Shaping a nanobody against a bacterial DUF2237 domain-containing protein

This site on a bacterial DUF2237 domain-containing protein mixes greasy and aromatic side chains with charges and polar backbone groups, many of them on loops. A binder must cover the nonpolar patches while compensating the polar groups for the water they lose.

Target sequence: MADRNVLGGPLDPCGTEPLTGFYRDGCCSTGPQDLGRHTICGVVTAEFLAHQRSIGNDLSTPMPAYRFPGLVPGDRWCVTALNWLRAHEDGHACPVVLASTHEATLESVPLEVLRQYAVDVPDDLTDL

Starting nanobody (VHH) sequence: QVQLVESGGGLVQPGGSLRLSCAASGFAFDYFDMYWVRQPPGKGLEWVSGISASGSSTIYADSVEGRFTIIRDNDKKMVYLQMTSLKTEDTAVYYCAKGSDSLPGPAVEYEGQGTQVTVSS

Predicted complex (target, then binder):
């Protein structure tokens, strides 16, 4: 069964270097065990990483025991929907790749909010 | 500084009940899924239960489903594990753990000393 993105199309891969996803398959897929909803394909920025650290979501420090190298600005990562939304509310959200963002995100984050941060080409507004 | 402080463990007979508590501080508690894991004597960590940030979804290991209930109180920044129908195989140190975007799958981050549960007749 192919998962769908927030645009209604097939879910595209998010990234493999670093290898992301709740299932570490490069996709922001989700399931019943994904209580955090790792569904937003974010392009992390220094500002987003600092904000996430401040709320207790340290994405910058390597965790060798889990083979997590730490993220640097520009990396793609499947971030949890609520942590991203909090960053948006605080003015520090990172850009997102809509084609790689799972439709389950819409349970928590409206599409119009995600579109403000889209780096892929969903319509005429992002081309202007 | 993430802090997770577990309490409520003890010695109990088979069939008994206990309620474990976890006090959390140093992070935005209500944005993270939370978990209980345990370490039986001479064994590695076992995942036990998880609860979503809002508390709307819960999951359990097969071995405890129907006997254990995970609960959270976001106002008090607390997680609980209500254990009933305890068995000798439930004997372990129990840890509270915080979810993280950086960890794969069901992997969790724990910080506390844990609380000992011993089920023995």
């Amino acid at each position: 069964m192919a998962d769908r993105n927030v645009l209604g199309g097939p879910l595209d891969p998010c990234g493999t270097e670093p290898l992301t996803g709740f299932y570490r398959d490069g996709c922001c897929s989700t399931g019943p065990q994904d209580l955090g909803r790792h569904t937003i394909c974010g392009v992390v920025t220094a500002e987003f990483l600092a904000h996430q650290r401040s709320i207790g979501n340290d994405l910058s420090t390597p965790m060798p025991a889990y083979r997590f190298p730490g993220l640097v600005p520009g990396d793609r990562w499947c971030v949890t929907a609520l942590n991203w939304l909090r960053a948006h509310e605080d003015g520090h959200a990172c850009p997102v790749v809509l084609a790689s963002t799972h439709e389950a995100t819409l349970e928590s984050v409206p599409l119009e909010v995600l579109r403000q941060y889209a780096v892929d080409v969903p319509d005429d507004l992002t081309d202007l | 500084q993430v802090q997770l402080v577990e309490s409520g463990g003890g010695l109990v007979q088979p069939g008994g009940s206990l309620r474990l508590s976890c006090a959390a501080s140093g992070f935005a508690f209500d944005y993270f899924d939370m978990y209980w894991v345990r370490q039986p004597p001479g064994k590695g960590l076992e995942w036990v239960s998880g609860i979503s940030a809002s508390g709307s979804s819960t999951i359990y290991a097969d071995s405890v489903e129907g006997r254990f209930t995970i609960i959270r109180d976001n106002d008090k920044k607390m997680v609980y594990l209500q254990m009933t129908s305890l068995k000798t195989e439930d004997t372990a140190v129990y840890y509270c753990a915080k979810g993280s975007d950086s960890l794969p799958g069901p992997a969790v981050e724990y910080e506390g000393q844990g609380t000992q549960v011993t089920v023995s007749s």

Every structure and binding effect described here is predicted by computation rather than measured. Residues are numbered sequentially along each chain, without an antibody numbering scheme. Each variant makes replacements in the reference, the best binder so far, and these carry forward only when it becomes the new reference.

1. Binder Phe27 grazes target Ile55 and Gly56, and binder Tyr31 rests against target Leu82 and Arg86. Does a variant with Phe27 to Asn and Tyr31 to Arg retain, exceed or fall short of the reference's binding? It is predicted to fall far short. No reliable pose emerges. Arginine may be repelled by target Arg86, but neither replacement is tested alone.

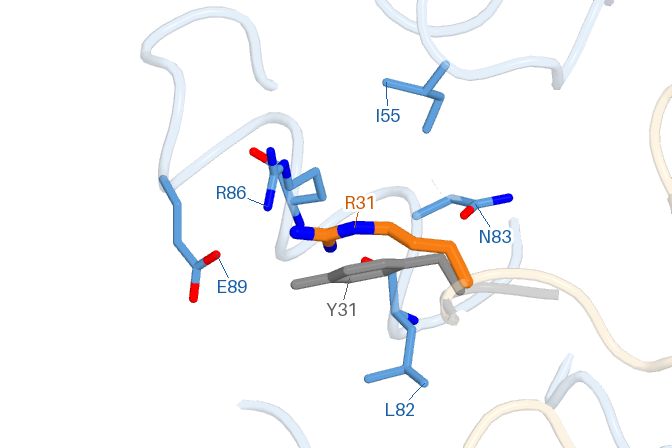
Tyr31 to Arg is overlaid on the earlier pose, with the old side chain gray, the new one orange and target residues, including Leu82 and Arg86, blue. In every panel, a dashed line is a polar contact in that particular model; only those that persist from model to model count as bonds in the text.

2. Binder Pro106 has no steady contact with the target. Does Pro106 to Ala weaken or strengthen the association? In the model it does neither. Alanine also finds no partner, which may explain the indifference.

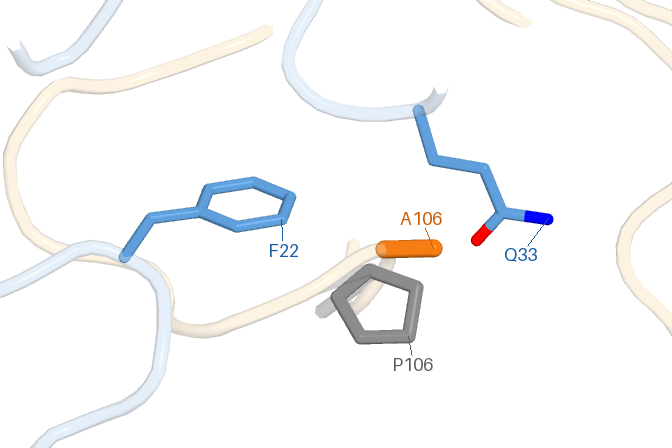
Pro106 to Ala is shown with target Phe22 and Gln33.

3. Binder Asp101 hydrogen-bonds with target Asn57, Trp77 and Thr80 and touches Val79. Could Asp101 to Tyr cost the binder some grip? Yes, the predicted grip loosens. Tyrosine reaches target Phe48, Gln52, Leu59 and Asn83, but gives up the bonds to Asn57 and the Thr80 backbone. Wider contact apparently cannot replace that polar fit.

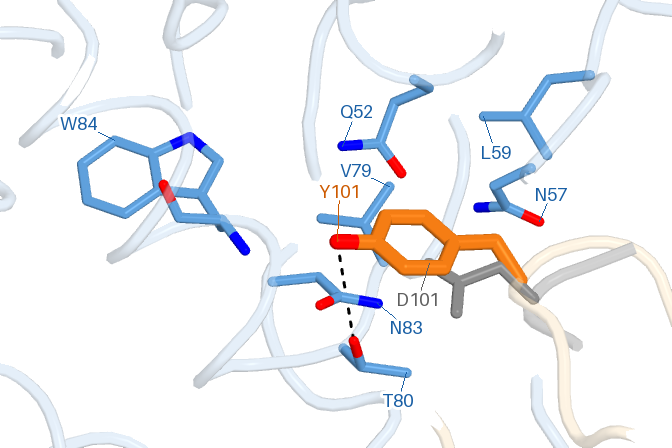
Asp101 to Tyr is shown with target Gln52, Asn57 and Thr80.

4. Binder Ser52 lies against target Leu35. Does Ser52 to Thr retain, exceed or fall short of the reference's binding? Computed binding falls far short. The variant has no dependable pose. Branching next to the backbone may be awkward here, though no contacts are available to confirm it.

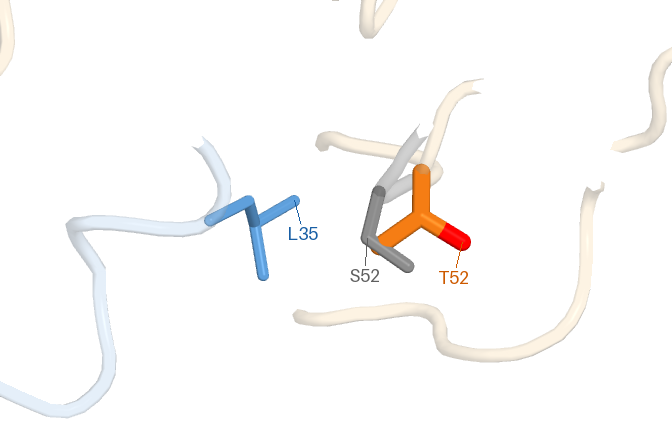
Ser52 to Thr is shown with target Leu35.

5. Binder Ser100 skims target His38 and Asn57. Does Ser100 to Asn weaken or strengthen the association? It is predicted to do neither. Asparagine also brushes target Gly56, Asp58 and Leu59, probably too lightly to matter.

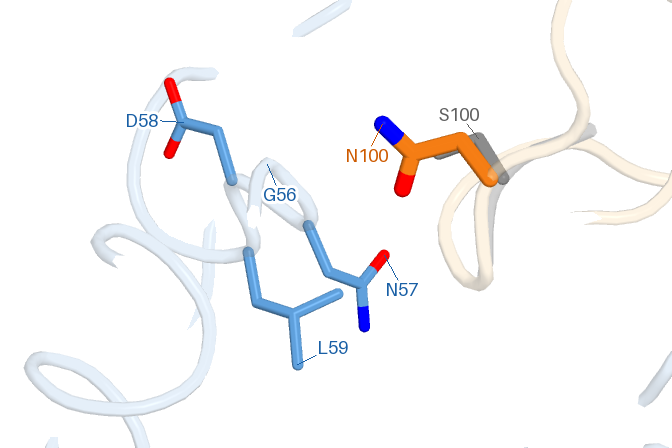
Ser100 to Asn is shown with target Gly56 through Leu59.

6. Binder Tyr31 meets target Leu82 and Arg86, binder Phe32 meets target Asn57 and Asn83, and binder Leu103 meets target Tyr66. Could Tyr31 to Phe, Phe32 to Met and Leu103 to Ile cost some grip? Yes, the modelled grip loosens. Target Arg86, Asn57 and Tyr66 stay in contact, but Leu82 and Asn83 drop away, suggesting poorer coverage of their helix.

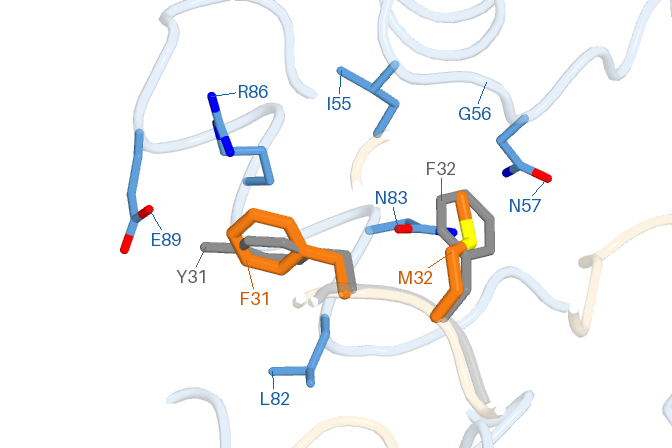
Phe32 to Met and Tyr31 to Phe are shown with target Leu82, Asn83 and Arg86.

7. Binder Gly50 only just reaches target Leu35. Does Gly50 to Ala match, exceed or fall short of the reference? Its predicted binding falls short. Alanine adds no firmer contact, and binder Tyr35 loses its hold on target Leu35, perhaps displaced by the added methyl group.

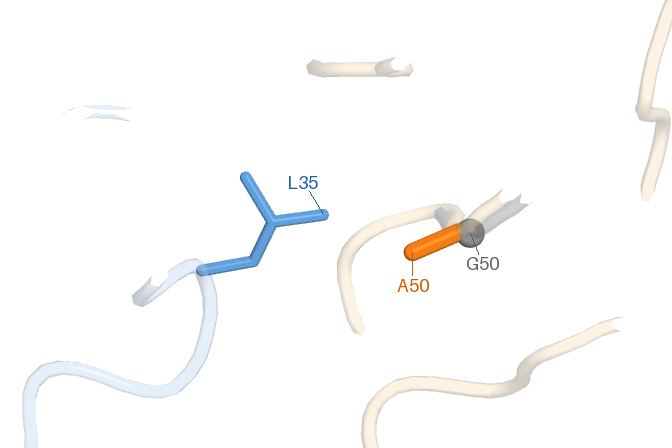
Gly50 to Ala is shown with target Leu35.

8. Binder Asp33 touches target Leu35, binder Lys98 bonds to the target Gly56 backbone, and binder Asp101 bonds to target Asn57, Trp77 and Thr80. Do Asp33 to Tyr, Lys98 to Trp and Asp101 to Tyr weaken or strengthen the association? They greatly weaken it in the model. No trustworthy pose remains, plausibly because bulky rings crowd out the polar contacts.

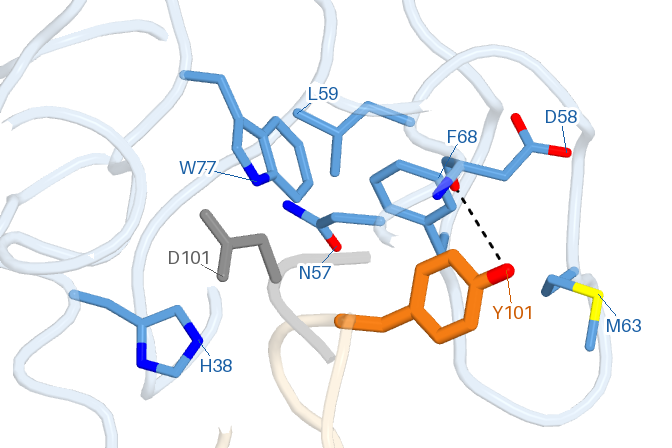
Asp101 to Tyr is shown with target His38, Asn57 and Trp77.

9. Binder Tyr31 covers target Leu82 and Arg86, while binder Ser52 adjoins target Leu35. Could Tyr31 to Leu with Ser52 to Ile cost some grip? Yes, the computed grip loosens. Leucine keeps only target Arg86, isoleucine still meets target Leu35, and binder Asp101 loses its backbone bond to target Asn57. Isoleucine is larger than threonine yet permits a pose, so bulk alone seems not to explain position 52.

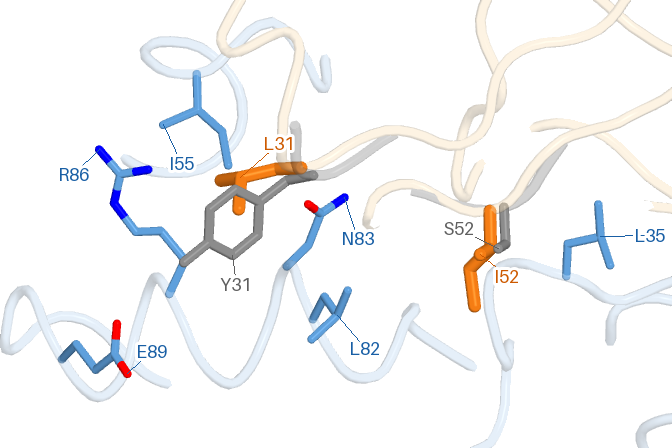
Tyr31 to Leu and Ser52 to Ile are shown with target Leu35, Leu82 and Arg86.

10. Binder Ala28 shares a backbone hydrogen bond with target Ile55, and binder Ser57 grazes target Leu35. Do Ala28 to Ser and Ser57 to Thr retain, raise or lower binding? Predicted binding is about the same. Serine keeps the bond, and both new residues sit more snugly against their partners, without evident benefit.

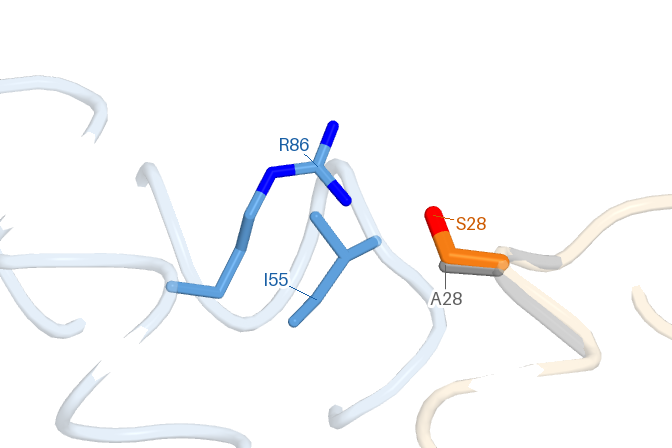
Ala28 to Ser is shown with target Ile55 and Arg86.

11. Binder Asp33 touches target Leu35, while binder Ser102 touches target Phe68 and bonds through its backbone to target Arg24. Do Asp33 to Glu and Ser102 to Ala weaken or strengthen the association? They strengthen the predicted association, and this variant becomes the reference. Glutamate extends to target Gly36, alanine preserves serine's contacts, and binder Asp101 gains target His38. Longer reach and a less polar neighbour for Phe68 could both contribute.

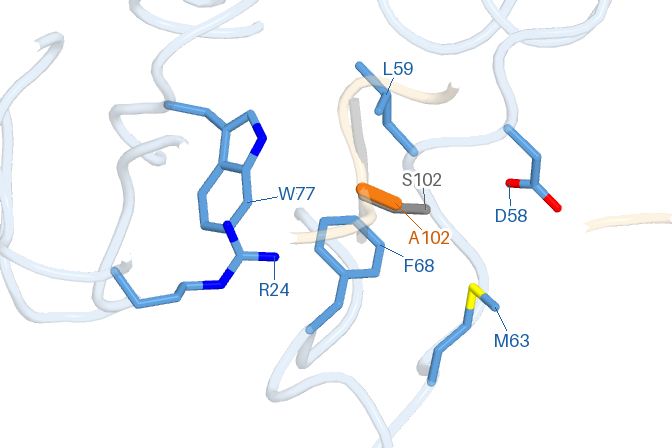
Ser102 to Ala is shown with target Arg24, Phe68 and Trp77.

12. Binder Ala28 and Ser100 now make backbone bonds to target Ile55 and His38 respectively, and binder Ser57 skims target Leu35. Could Ala28 to Pro, Ser57 to Thr and Ser100 to Asn cost some grip? No, the modelled grip tightens, and all three enter the reference. Both bonds disappear, but proline nestles against target Ile55 and Arg86, and threonine against Leu35. Asparagine makes only glancing contacts. Proline's rigid ring may help, although its effect is not isolated.

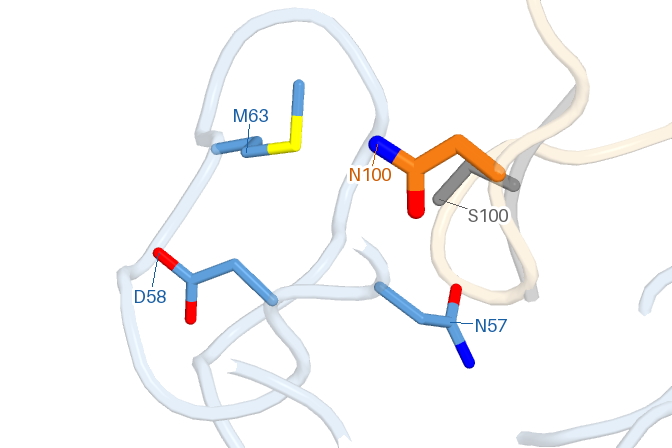
Ser100 to Asn is shown with target Asn57, Asp58 and Met63.

13. Binder Glu33 lies against target Leu35 and Gly36. Does Glu33 to Asp retain, exceed or fall short of the reference's binding? It is predicted to fall short. Aspartate keeps Leu35 and bonds to the Gly36 backbone, but binder Tyr31 and Phe32 lose target Leu82, Glu89 and Asn83 while picking up Ile55. The longer glutamate may seat the binder better against the helix bearing Leu82.

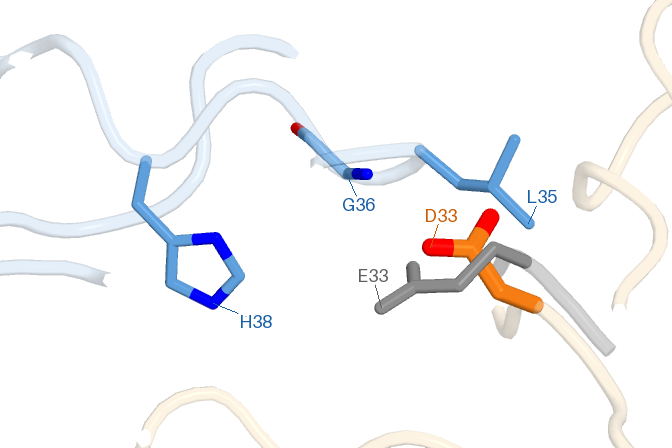
Glu33 to Asp is shown with target Leu35, Gly36 and His38.

14. Binder Tyr31 touches target Leu82 and Arg86 and bonds to Glu89. Binder Leu103 meets target Met63 and Tyr66, and binder Pro104 meets target Arg24 and Tyr66. Do Tyr31 to Phe, Leu103 to Asn and Pro104 to Asp weaken or strengthen the association? They sharply weaken the computed association. Aspartate gains a salt bridge to target Arg67, but phenylalanine loses Leu82 and Glu89, and asparagine leaves Met63 and Tyr66. These losses probably outweigh the new charge pair.

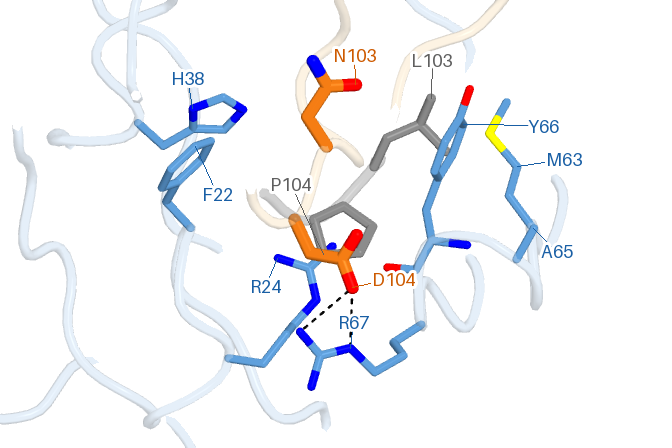
Pro104 to Asp and Leu103 to Asn are shown with target Met63, Tyr66 and Arg67.

15. Binder Tyr35 rests on target Leu35, binder Asp101 bonds to target Asn57, Trp77 and Thr80, and binder Pro104 touches target Arg24 and Tyr66. Could Tyr35 to Gln, Asp101 to Glu and Pro104 to Thr cost some grip? Yes, the predicted grip loosens greatly. Glutamine finds no steady partner, glutamate loses target Trp77, and threonine loses target Tyr66. Binder Gly105 also loses its backbone bond to target Phe22, suggesting that the binding loop shifts.

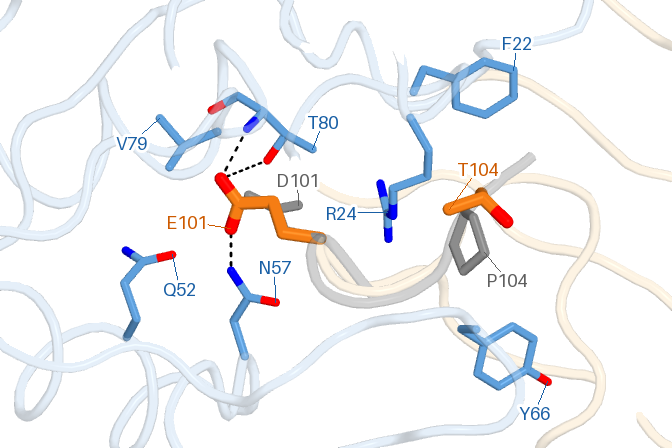
Asp101 to Glu and Pro104 to Thr are shown with target Arg24, Asn57, Tyr66 and Thr80.

16. Binder Ile51 lightly brushes target Leu35. Does Ile51 to Val match, exceed or fall short of the reference? Its modelled binding falls short. Valine makes the same faint contact, so the contacts do not explain the result.

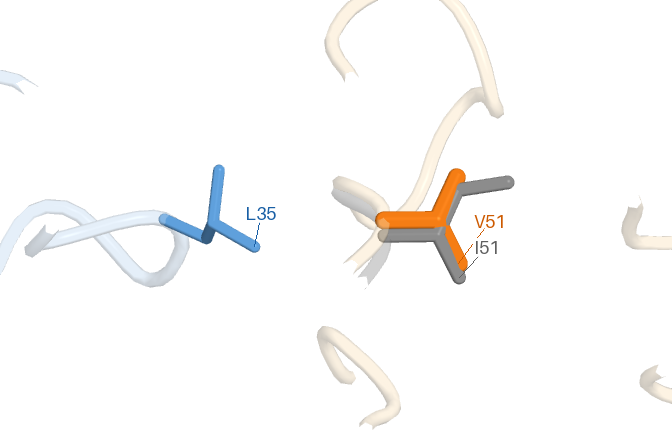
Ile51 to Val is shown with target Leu35.

17. Binder Pro28 sits against target Ile55 and Arg86, and binder Glu109 against target Tyr66. Do Pro28 to Ser and Glu109 to Pro weaken or strengthen the association? They are predicted to weaken it. Serine restores the backbone bond to Ile55 but leaves Arg86, while the new proline keeps Tyr66. Binder Tyr31 and Glu33 lose target Glu89 and Gly36 respectively, so either replacement may disturb the wider fit.

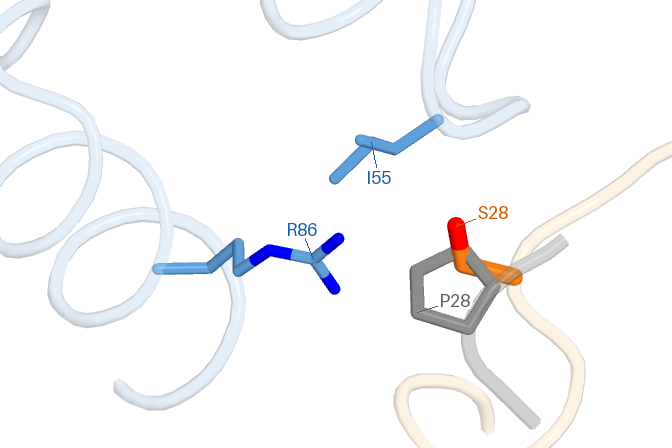
Pro28 to Ser is shown with target Ile55 and Arg86.

18. Binder Pro106 still lacks a steady partner on the target. Could Pro106 to Thr cost some grip? No, the computed grip tightens, and this variant becomes the reference. Threonine merely grazes target Phe22 and Gln33, which explains little. Since alanine was neutral in an earlier background, simply removing proline may not be the cause.

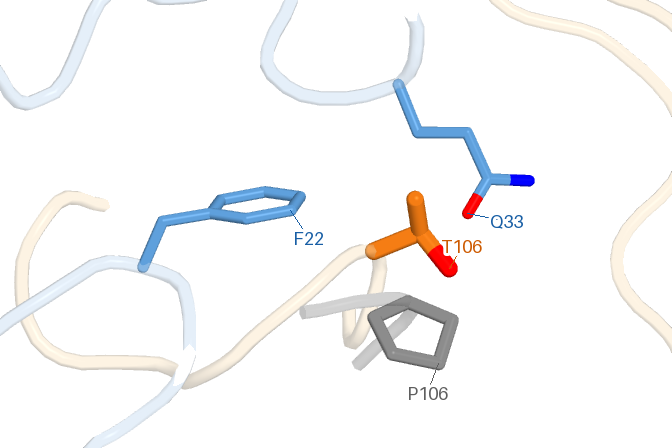
Pro106 to Thr is shown with target Phe22 and Gln33.

This last variant is the best overall and is predicted to bind far better than the start. It carries Ala28 to Pro, Asp33 to Glu, Ser57 to Thr, Ser100 to Asn, Ser102 to Ala and Pro106 to Thr.

Final sequence: QVQLVESGGGLVQPGGSLRLSCAASGFPFDYFEMYWVRQPPGKGLEWVSGISASGSTTIYADSVEGRFTIIRDNDKKMVYLQMTSLKTEDTAVYYCAKGNDALPGTAVEYEGQGTQVTVSS

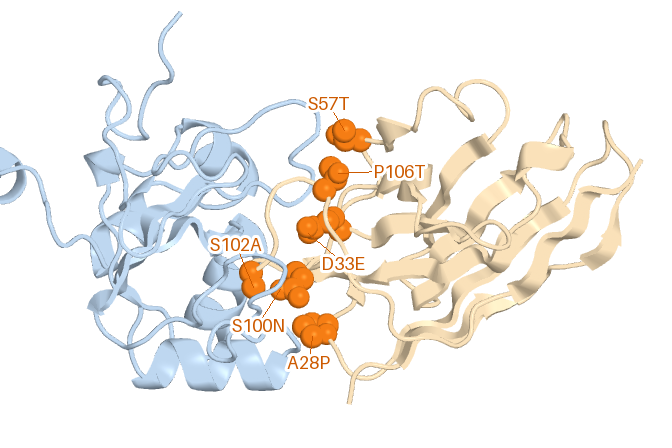
The final complex shows the target in pale blue, the binder in pale orange and side chains that differ from the start as orange spheres.

For this target, the predictions favor a compact polar anchor surrounded by close packing. Binder Asp101 supplies the anchor at target Asn57, Trp77 and Thr80. Binder Tyr31 and Phe32 present aromatic rings to the target helix bearing Leu82 and Arg86, with binder Pro28 alongside, while nonpolar binder Ala102, Leu103 and Pro104 cover target Phe68, Met63 and Tyr66. The evidence for these packing residues comes from combined replacements. Single replacements support aspartate over tyrosine at binder position 101, glutamate over aspartate at 33, threonine at 106, and keeping binder Gly50, Ile51 and Ser52 near target Leu35.

The predictions argue against enlarging the anchor, adding a branch at binder position 52, or trading nonpolar coverage for an extra hydrogen bond or salt bridge.